# Nanobody variants against a bacterial phage protein

Target phage protein: MSENQLTNNAIIYALLSLNSEIILQKEYLESDDVPEEDIDNEQDILDDLEQAFMEFVDVYKSRCKADKSLPDLDELLNSQL

Starting nanobody, numbered sequentially along the chain: DVQLVESGGGLVQAGGSLRLSCAASGFTLKYSASYWGRQAPGKGREWVSDIYGFGTRTYYASSVKGRFTISRDNAKNTLYLQMNNLKPEDTALYYCVKFIPDDRESRFVWGQGTQVTVSS

Predicted starting complex, target first:
């Protein structure tokens, strides 16, 4: 099976997990706890997380075009209360 | 309050250039990702270009790579898109986007957009 494709649920949980990790990493970078020598590395982590998130956003938009039962992105992100 | 305001659009001949600006207020652009997107008539929104963190990591859609350059002026809290060698298929409403992560409500903030029309 050419499993170039992830399931819709896998994409959804990736989006939710990346959203959570971005929040945590941004809070860490805004805190007083980051050693100055680590700032560049911690910023790279946030950049990696945000880039990965946007890649999954693109994939999810394609899935929503093919499957109208899926929640749109705004509904998805706000449902993880 | 968070707001994004685009400017710099207009009518231009194919092969021409435009520079779009996106002024941000209510938050700072530096240290996190900012984006340009576009929406052609009758089509969905598509991502055009991204700029991350310190401004050294950028991404471009394949249709614009080599022709468009994203940049950010942190002192002015402004995002730019330099568009060169414009083609009719670049005609669209161009808007800047910011993702705002939040424990209770993560959201994308969109500008209202600036129209770019490329005539052949």
């Amino acid at each position: 099976m050419s499993e170039n494709q992830l399931t819709n649920n896998a994409i959804i949980y990736a989006l939710l997990s990346l959203n959570s990790e971005i929040i945590l990493q941004k809070e860490y970078l805004e805190s007083d706890d980051v050693p100055e020598e680590d700032i560049d590395n911690e910023q790279d982590i946030l950049d990696d997380l945000e880039q990965a998130f946007m890649e999954f956003v693109d994939v999810y938009k394609s899935r929503c075009k093919a499957d109208k039962s899926l929640p749109d992105l705004d509904e998805l992100l706000n449902s993880q209360l | 309050d968070v707001q994004l305001v685009e400017s710099g659009g207009g009518l231009v001949q194919a092969g021409g250039s435009l520079r779009l600006s996106c002024a941000a207020s209510g938050f700072t652009l530096k240290y996190s990702a900012s984006y340009w997107g576009r929406q052609a008539p009758g089509k969905g929104r598509e991502w055009v270009s991204d700029i991350y963190g310190f401004g050294t990591r950028t991404y471009y859609a394949s249709s614009v790579k080599g022709r468009f350059t994203i940049s950010r002026d942190n002192a002015k809290n402004t995002l730019y898109l330099q568009m060169n060698n414009l083609k009719p298929e670049d005609t669209a409403l161009y808007y800047c986007v910011k993702f705002i992560p939040d424990d209770r409500e993560s959201r994308f903030v969109w500008g209202q957009g600036t129209q770019v029309t490329v005539s052949s």

All structures and binding outcomes here come from computed predictions, not measurements.

## D103R

The nanobody's D103, in CDR3, sits near the like-charged target E27. Swapping it for arginine is predicted to improve binding, and this variant becomes the template. R103 lies against E27 and forms a salt bridge, so the gain probably comes from replacing repulsion with a compatible contact.

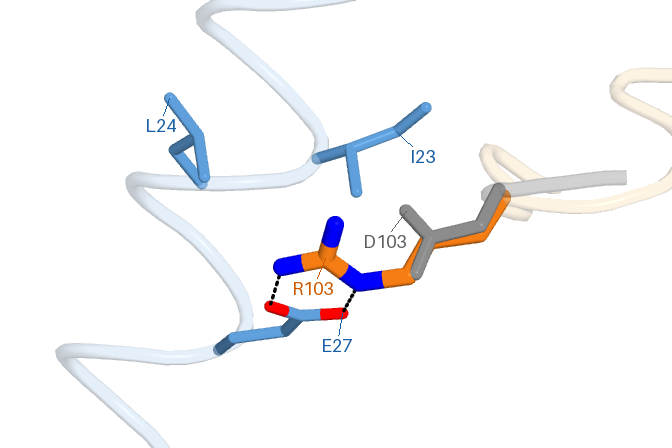
D103R beside target I23, L24 and E27, with the old side chain gray, the new one orange and target residues blue. In every panel, a dashed line is a polar contact in that particular model; the text goes by what most predictions agree on, which may be fewer bonds.

## L29S and F54G

The binder's L29 (CDR1) has no steady partner, while its F54 (CDR2) rests on target Q43. Predicted binding improves with the pair, and both edits join the template.

S29 hydrogen-bonds to target E30, and the G54 backbone to target D47. Binder Y31 also gains contacts with target L29 and E30, although A33 and F108 lose some packing. The new polar contacts may help seat both loops, but neither edit can be credited alone.

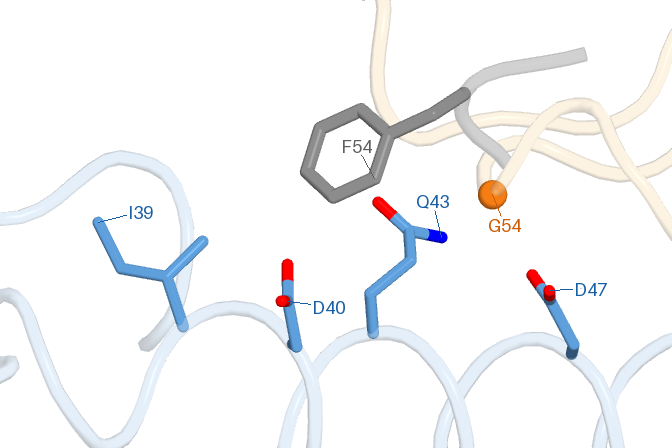
F54G with target I39, D40, Q43 and D47.

## S29N and Y52R

S29 bonds to target E30, and Y52 in CDR2 lies across target D47, E50 and Q51. Together, these edits are predicted to impair binding severely. N29 shifts to target K26, R52 loses E50, and the binder's W47 and G54 lose contacts too. The CDR2 region seems unsettled, though this variant cannot separate the two edits.

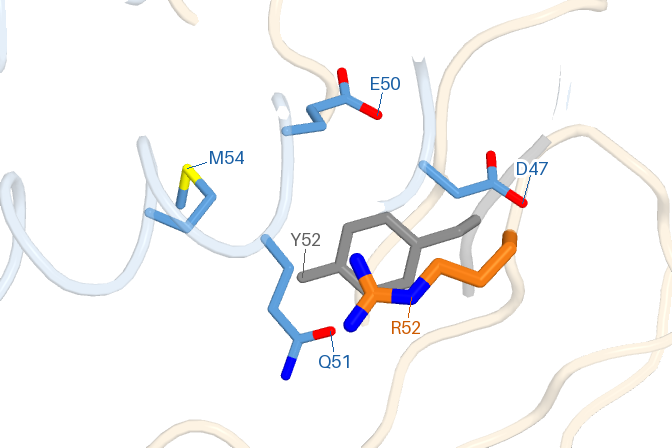
Y52R, from the double edit, with target D47, E50, Q51 and M54.

## Y52R

Here the same tyrosine over target D47, E50 and Q51 is replaced while S29 stays. This too is predicted to impair binding severely, and no reliable bound arrangement emerges. Arginine looks attractive beside acidic residues, but the site probably needs the tyrosine's flat ring more than another charge.

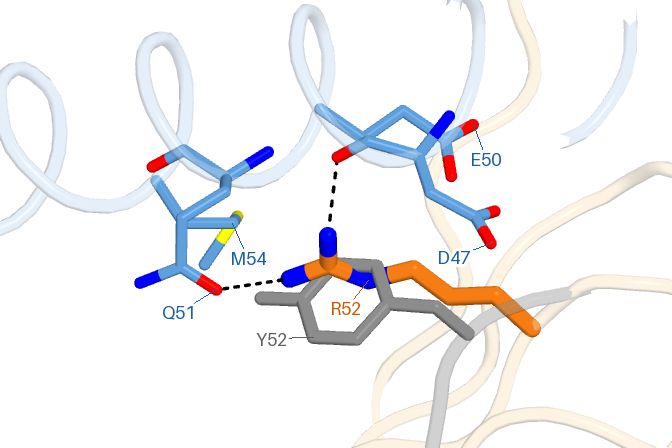
Y52R alone, with target D47, E50, Q51 and M54.

## Y31H

Y31 in CDR1 touches target L29, E30 and Q43, and hydrogen-bonds to the backbone of that leucine. Histidine leaves predicted binding about the same, so the template keeps tyrosine. H31 still contacts L29, retains the backbone bond to Q43 and adds a side-chain bond there, which may offset what the smaller ring gives up.

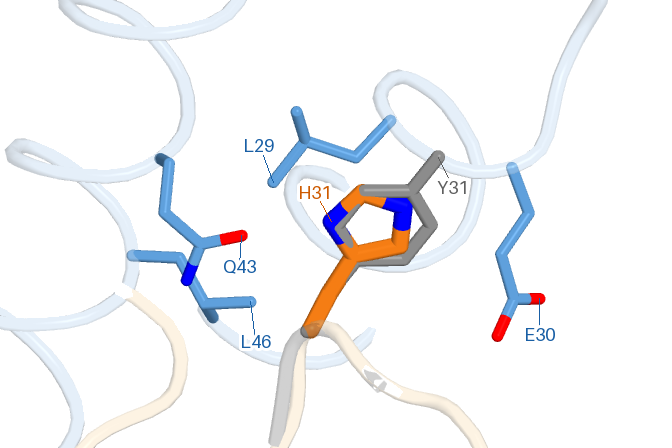
Y31H with target L29, E30, Q43 and L46.

## R57T and F108T

R57 in CDR2 lies along target D47 and D48, forming a salt bridge with D48 and a hydrogen bond with Q51. F108 in CDR3 contacts target M54 and L73. The double edit is predicted to impair binding greatly, and the complex cannot be modelled with confidence. Threonine is plausibly too short for either role, but the blame cannot be divided.

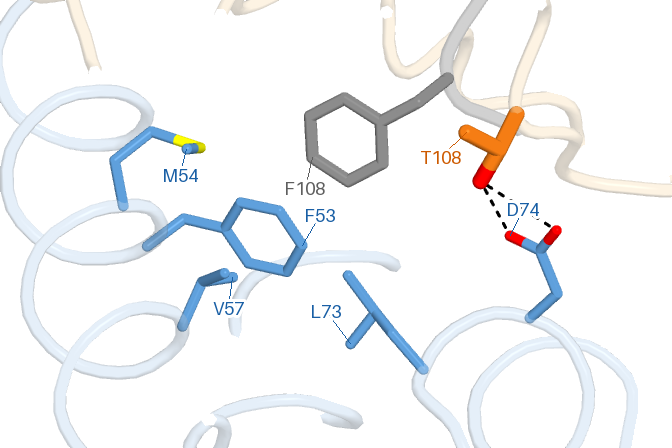
F108T with target F53, M54, V57, L73 and D74.

## R57D

This edit changes only R57, the partner of target D47, D48 and Q51. A large impairment of binding is predicted. There is no dependable structure to inspect, but aspartate would be expected to remove the salt bridge and bring negative charge to an already acidic patch.

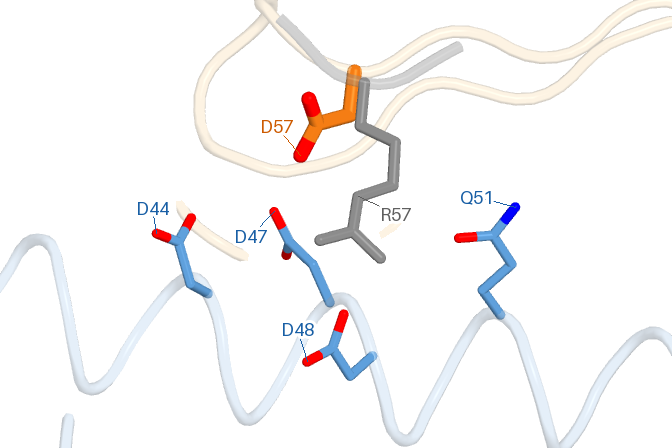
R57D laid onto the template's pose, with target D44, D47, D48 and Q51.

## P101A

P101 in CDR3 sits against target I22, I23 and K26. Alanine is predicted to improve binding and is carried forward in the template.

A101 keeps the I23 contact and makes a backbone hydrogen bond to K26, while binder F108 regains target V57. Removing proline's ring may let the loop settle into a better position.

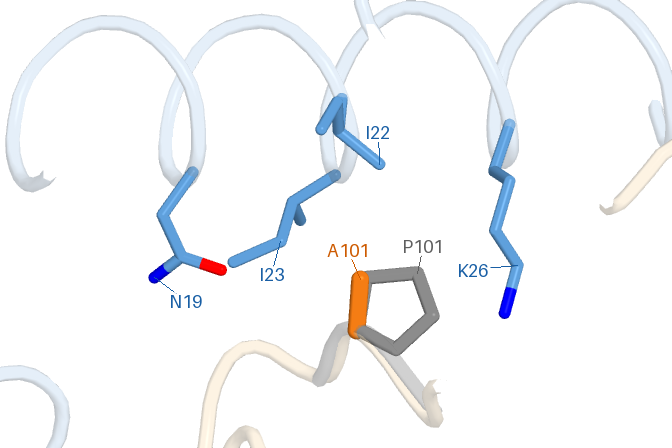
P101A with target N19, I22, I23 and K26.

## Y35D

The binder's Y35, in CDR1, leans on target M54. Aspartate here is predicted to impair binding sharply. D35 finds no steady partner, and binder W47 loses M54, F108 loses target F53, and R45 loses its backbone bond to target K61. New contacts from binder Y59 and A101 do not compensate. A short, charged group is probably a poor neighbor for methionine.

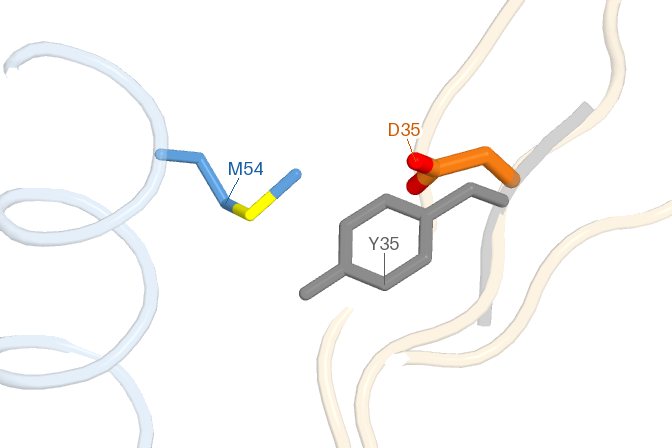
Y35D with target M54.

## E105V

E105 in CDR3 only grazes target N78. With valine, predicted binding is essentially unchanged, and the template stays as it is. V105 is just as marginal a contact, although binder F99 gains a backbone bond to target K26. This side chain appears to contribute little.

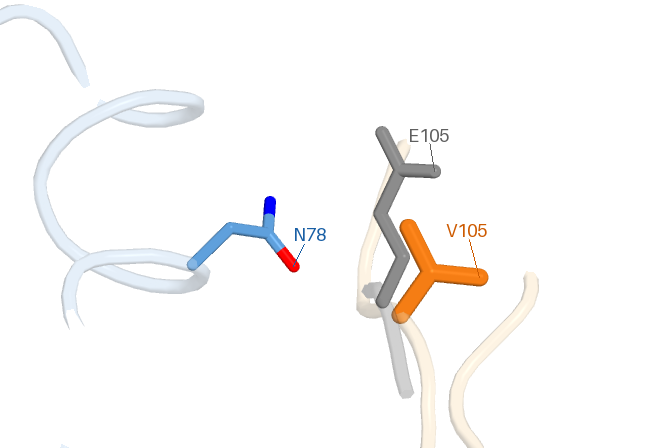
E105V with target N78.

## Y35N

Y35, the ring against target M54, now becomes a neutral amide. The edit is predicted to impair binding, though less than aspartate. N35 also loses M54, with the same contact changes elsewhere. The comparison suggests that losing the ring is costly in itself and that negative charge adds to the cost.

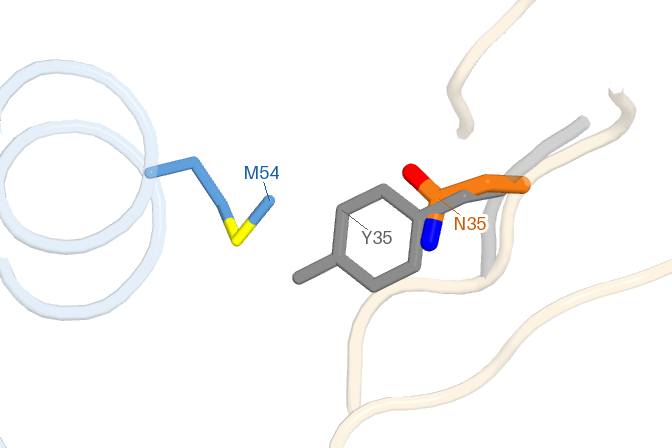
Y35N with target M54.

## F99I

F99 in CDR3 nestles against target F53 and L77. Isoleucine is predicted to impair binding heavily, leaving the nanobody's placement uncertain. Hydrophobicity alone seems insufficient, perhaps because a branched side chain lacks the reach and shape of the phenyl ring.

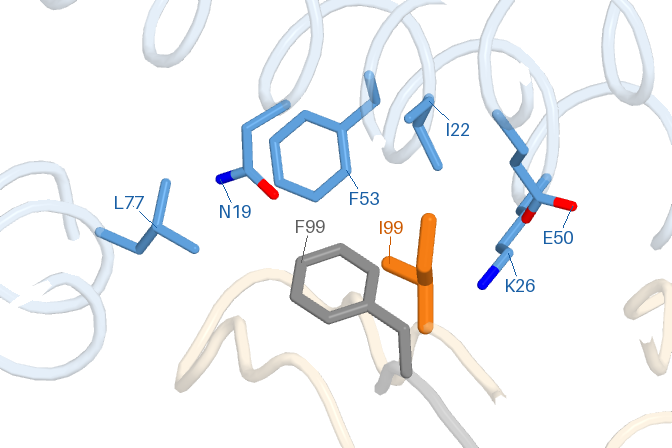
F99I with target N19, I22, K26, E50, F53 and L77.

## Y31E

Glutamate replaces the tyrosine that spans target L29, E30 and Q43. The prediction is impaired binding. E31 retains only the backbone bond to Q43, and binder S29 loses its bond to E30. Lost ring packing and repulsion from E30 are both likely contributors.

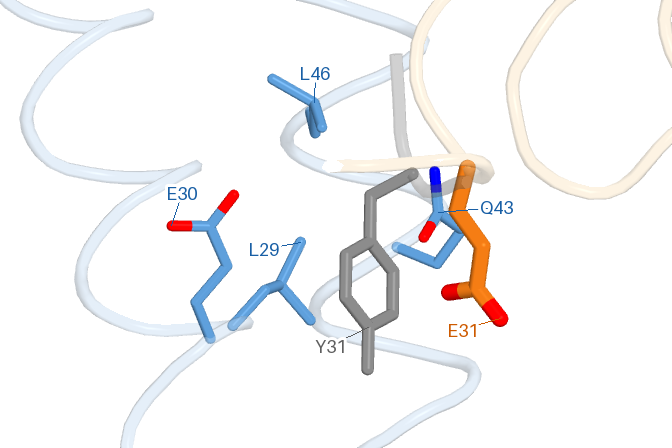
Y31E with target L29, E30, Q43 and L46.

## Y31N and Y35W

Both CDR1 tyrosines change: Y31, beside target L29, E30 and Q43, and Y35, beside target M54. This combination is predicted to impair binding severely.

N31 moves to target K26 and L46 while bonding to Q43, and W35 still touches M54. Binder R45 loses its bond to target K61, and R57 loses packing against target D48. The missing ring at 31, the extra bulk at 35, or both could be responsible.

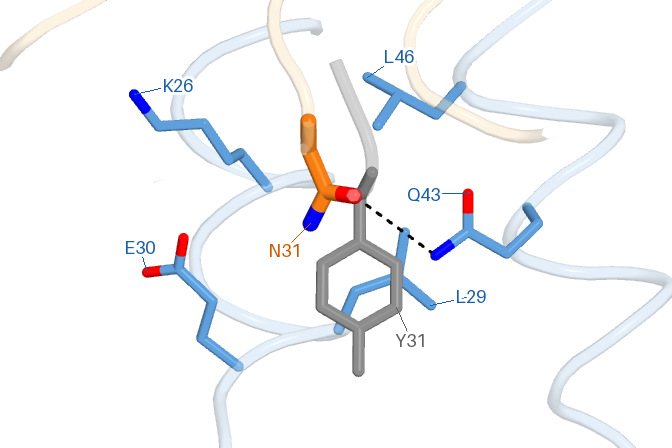
Y31N with target K26, L29, E30, Q43 and L46.

## R103H

The template's R103 forms a salt bridge with target E27. Histidine makes little difference to predicted binding, and arginine is retained. H103 hydrogen-bonds to E27 and touches target I23, while binder F99 gains a backbone bond to target K26. The salt bridge thus seems optional, and much of the earlier gain may have come from removing aspartate.

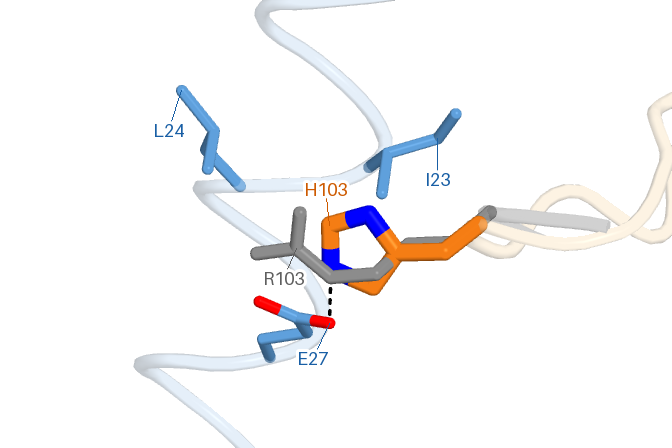
R103H with target I23, L24 and E27.

## G53N

G53 in CDR2 bonds to target D47 through its backbone. Adding an asparagine side chain is predicted to impair binding greatly.

N53 keeps that bond and adds contacts with D47 and Q43, but its binder neighbors suffer. Y31 and G54 lose their backbone bonds to the target, and R57 loses packing against D48. The side chain probably crowds a spot where the loop must approach closely.

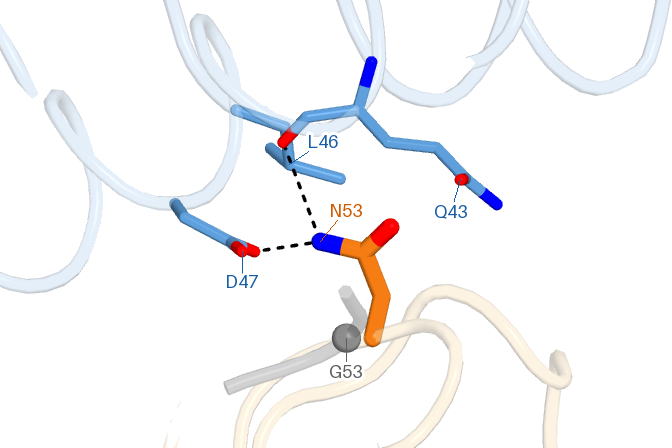
G53N with target Q43, L46 and D47.

## Y31F

This edit removes the hydroxyl from Y31, which contacts target L29, E30 and Q43 and bonds to the L29 backbone. Predicted binding holds about level, and the template is unchanged. F31 loses that hydrogen bond but preserves the packing and its own backbone bond to Q43, suggesting that the ring matters more than the hydroxyl.

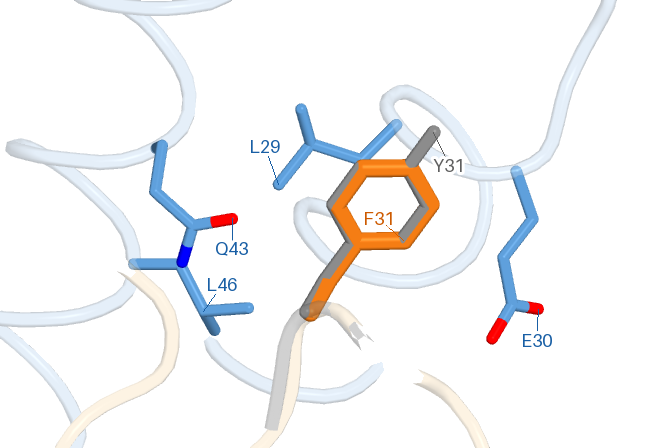
Y31F with target L29, E30, Q43 and L46.

## The design with L29S, F54G, P101A and D103R

The best design overall carries these four edits. Together they are predicted to improve binding greatly over the start, and the interface is modelled with confidence.

Final nanobody: DVQLVESGGGLVQAGGSLRLSCAASGFTSKYSASYWGRQAPGKGREWVSDIYGGGTRTYYASSVKGRFTISRDNAKNTLYLQMNNLKPEDTALYYCVKFIADRRESRFVWGQGTQVTVSS

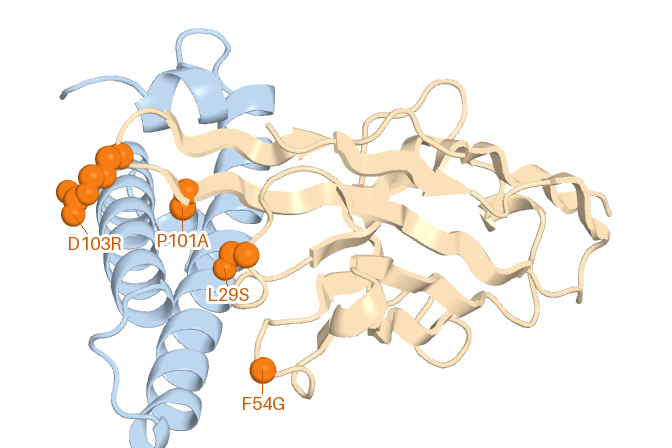
The final complex, with the target pale blue, the binder pale orange and the side chains that differ from the start as orange spheres.

## What this target wants from a binder

The predictions favor aromatic side chains against the target's hydrophobic surface of F53, M54, V57, L73 and L77. Single edits support keeping binder Y35 and F99, where smaller replacements fare poorly. W47 and F108 also cover this surface, though neither is changed alone.

Along the target's acidic stretch around D47, D48 and E50, they favor a binder with a ring at 52, arginine at 57 and glycine at 53. G54, paired with S29, also suits the site. Avoid an acid at 57, added bulk at 53, and trading the ring at 52 for arginine.

Near target I23, K26, E27, L29 and E30, predicted binding is best with a ring at binder position 31 (tyrosine, phenylalanine or histidine), alanine rather than proline at 101, and arginine or histidine at 103. Acidic residues at 31 and 103 are disfavored, while the peripheral position 105 accepts either glutamate or valine.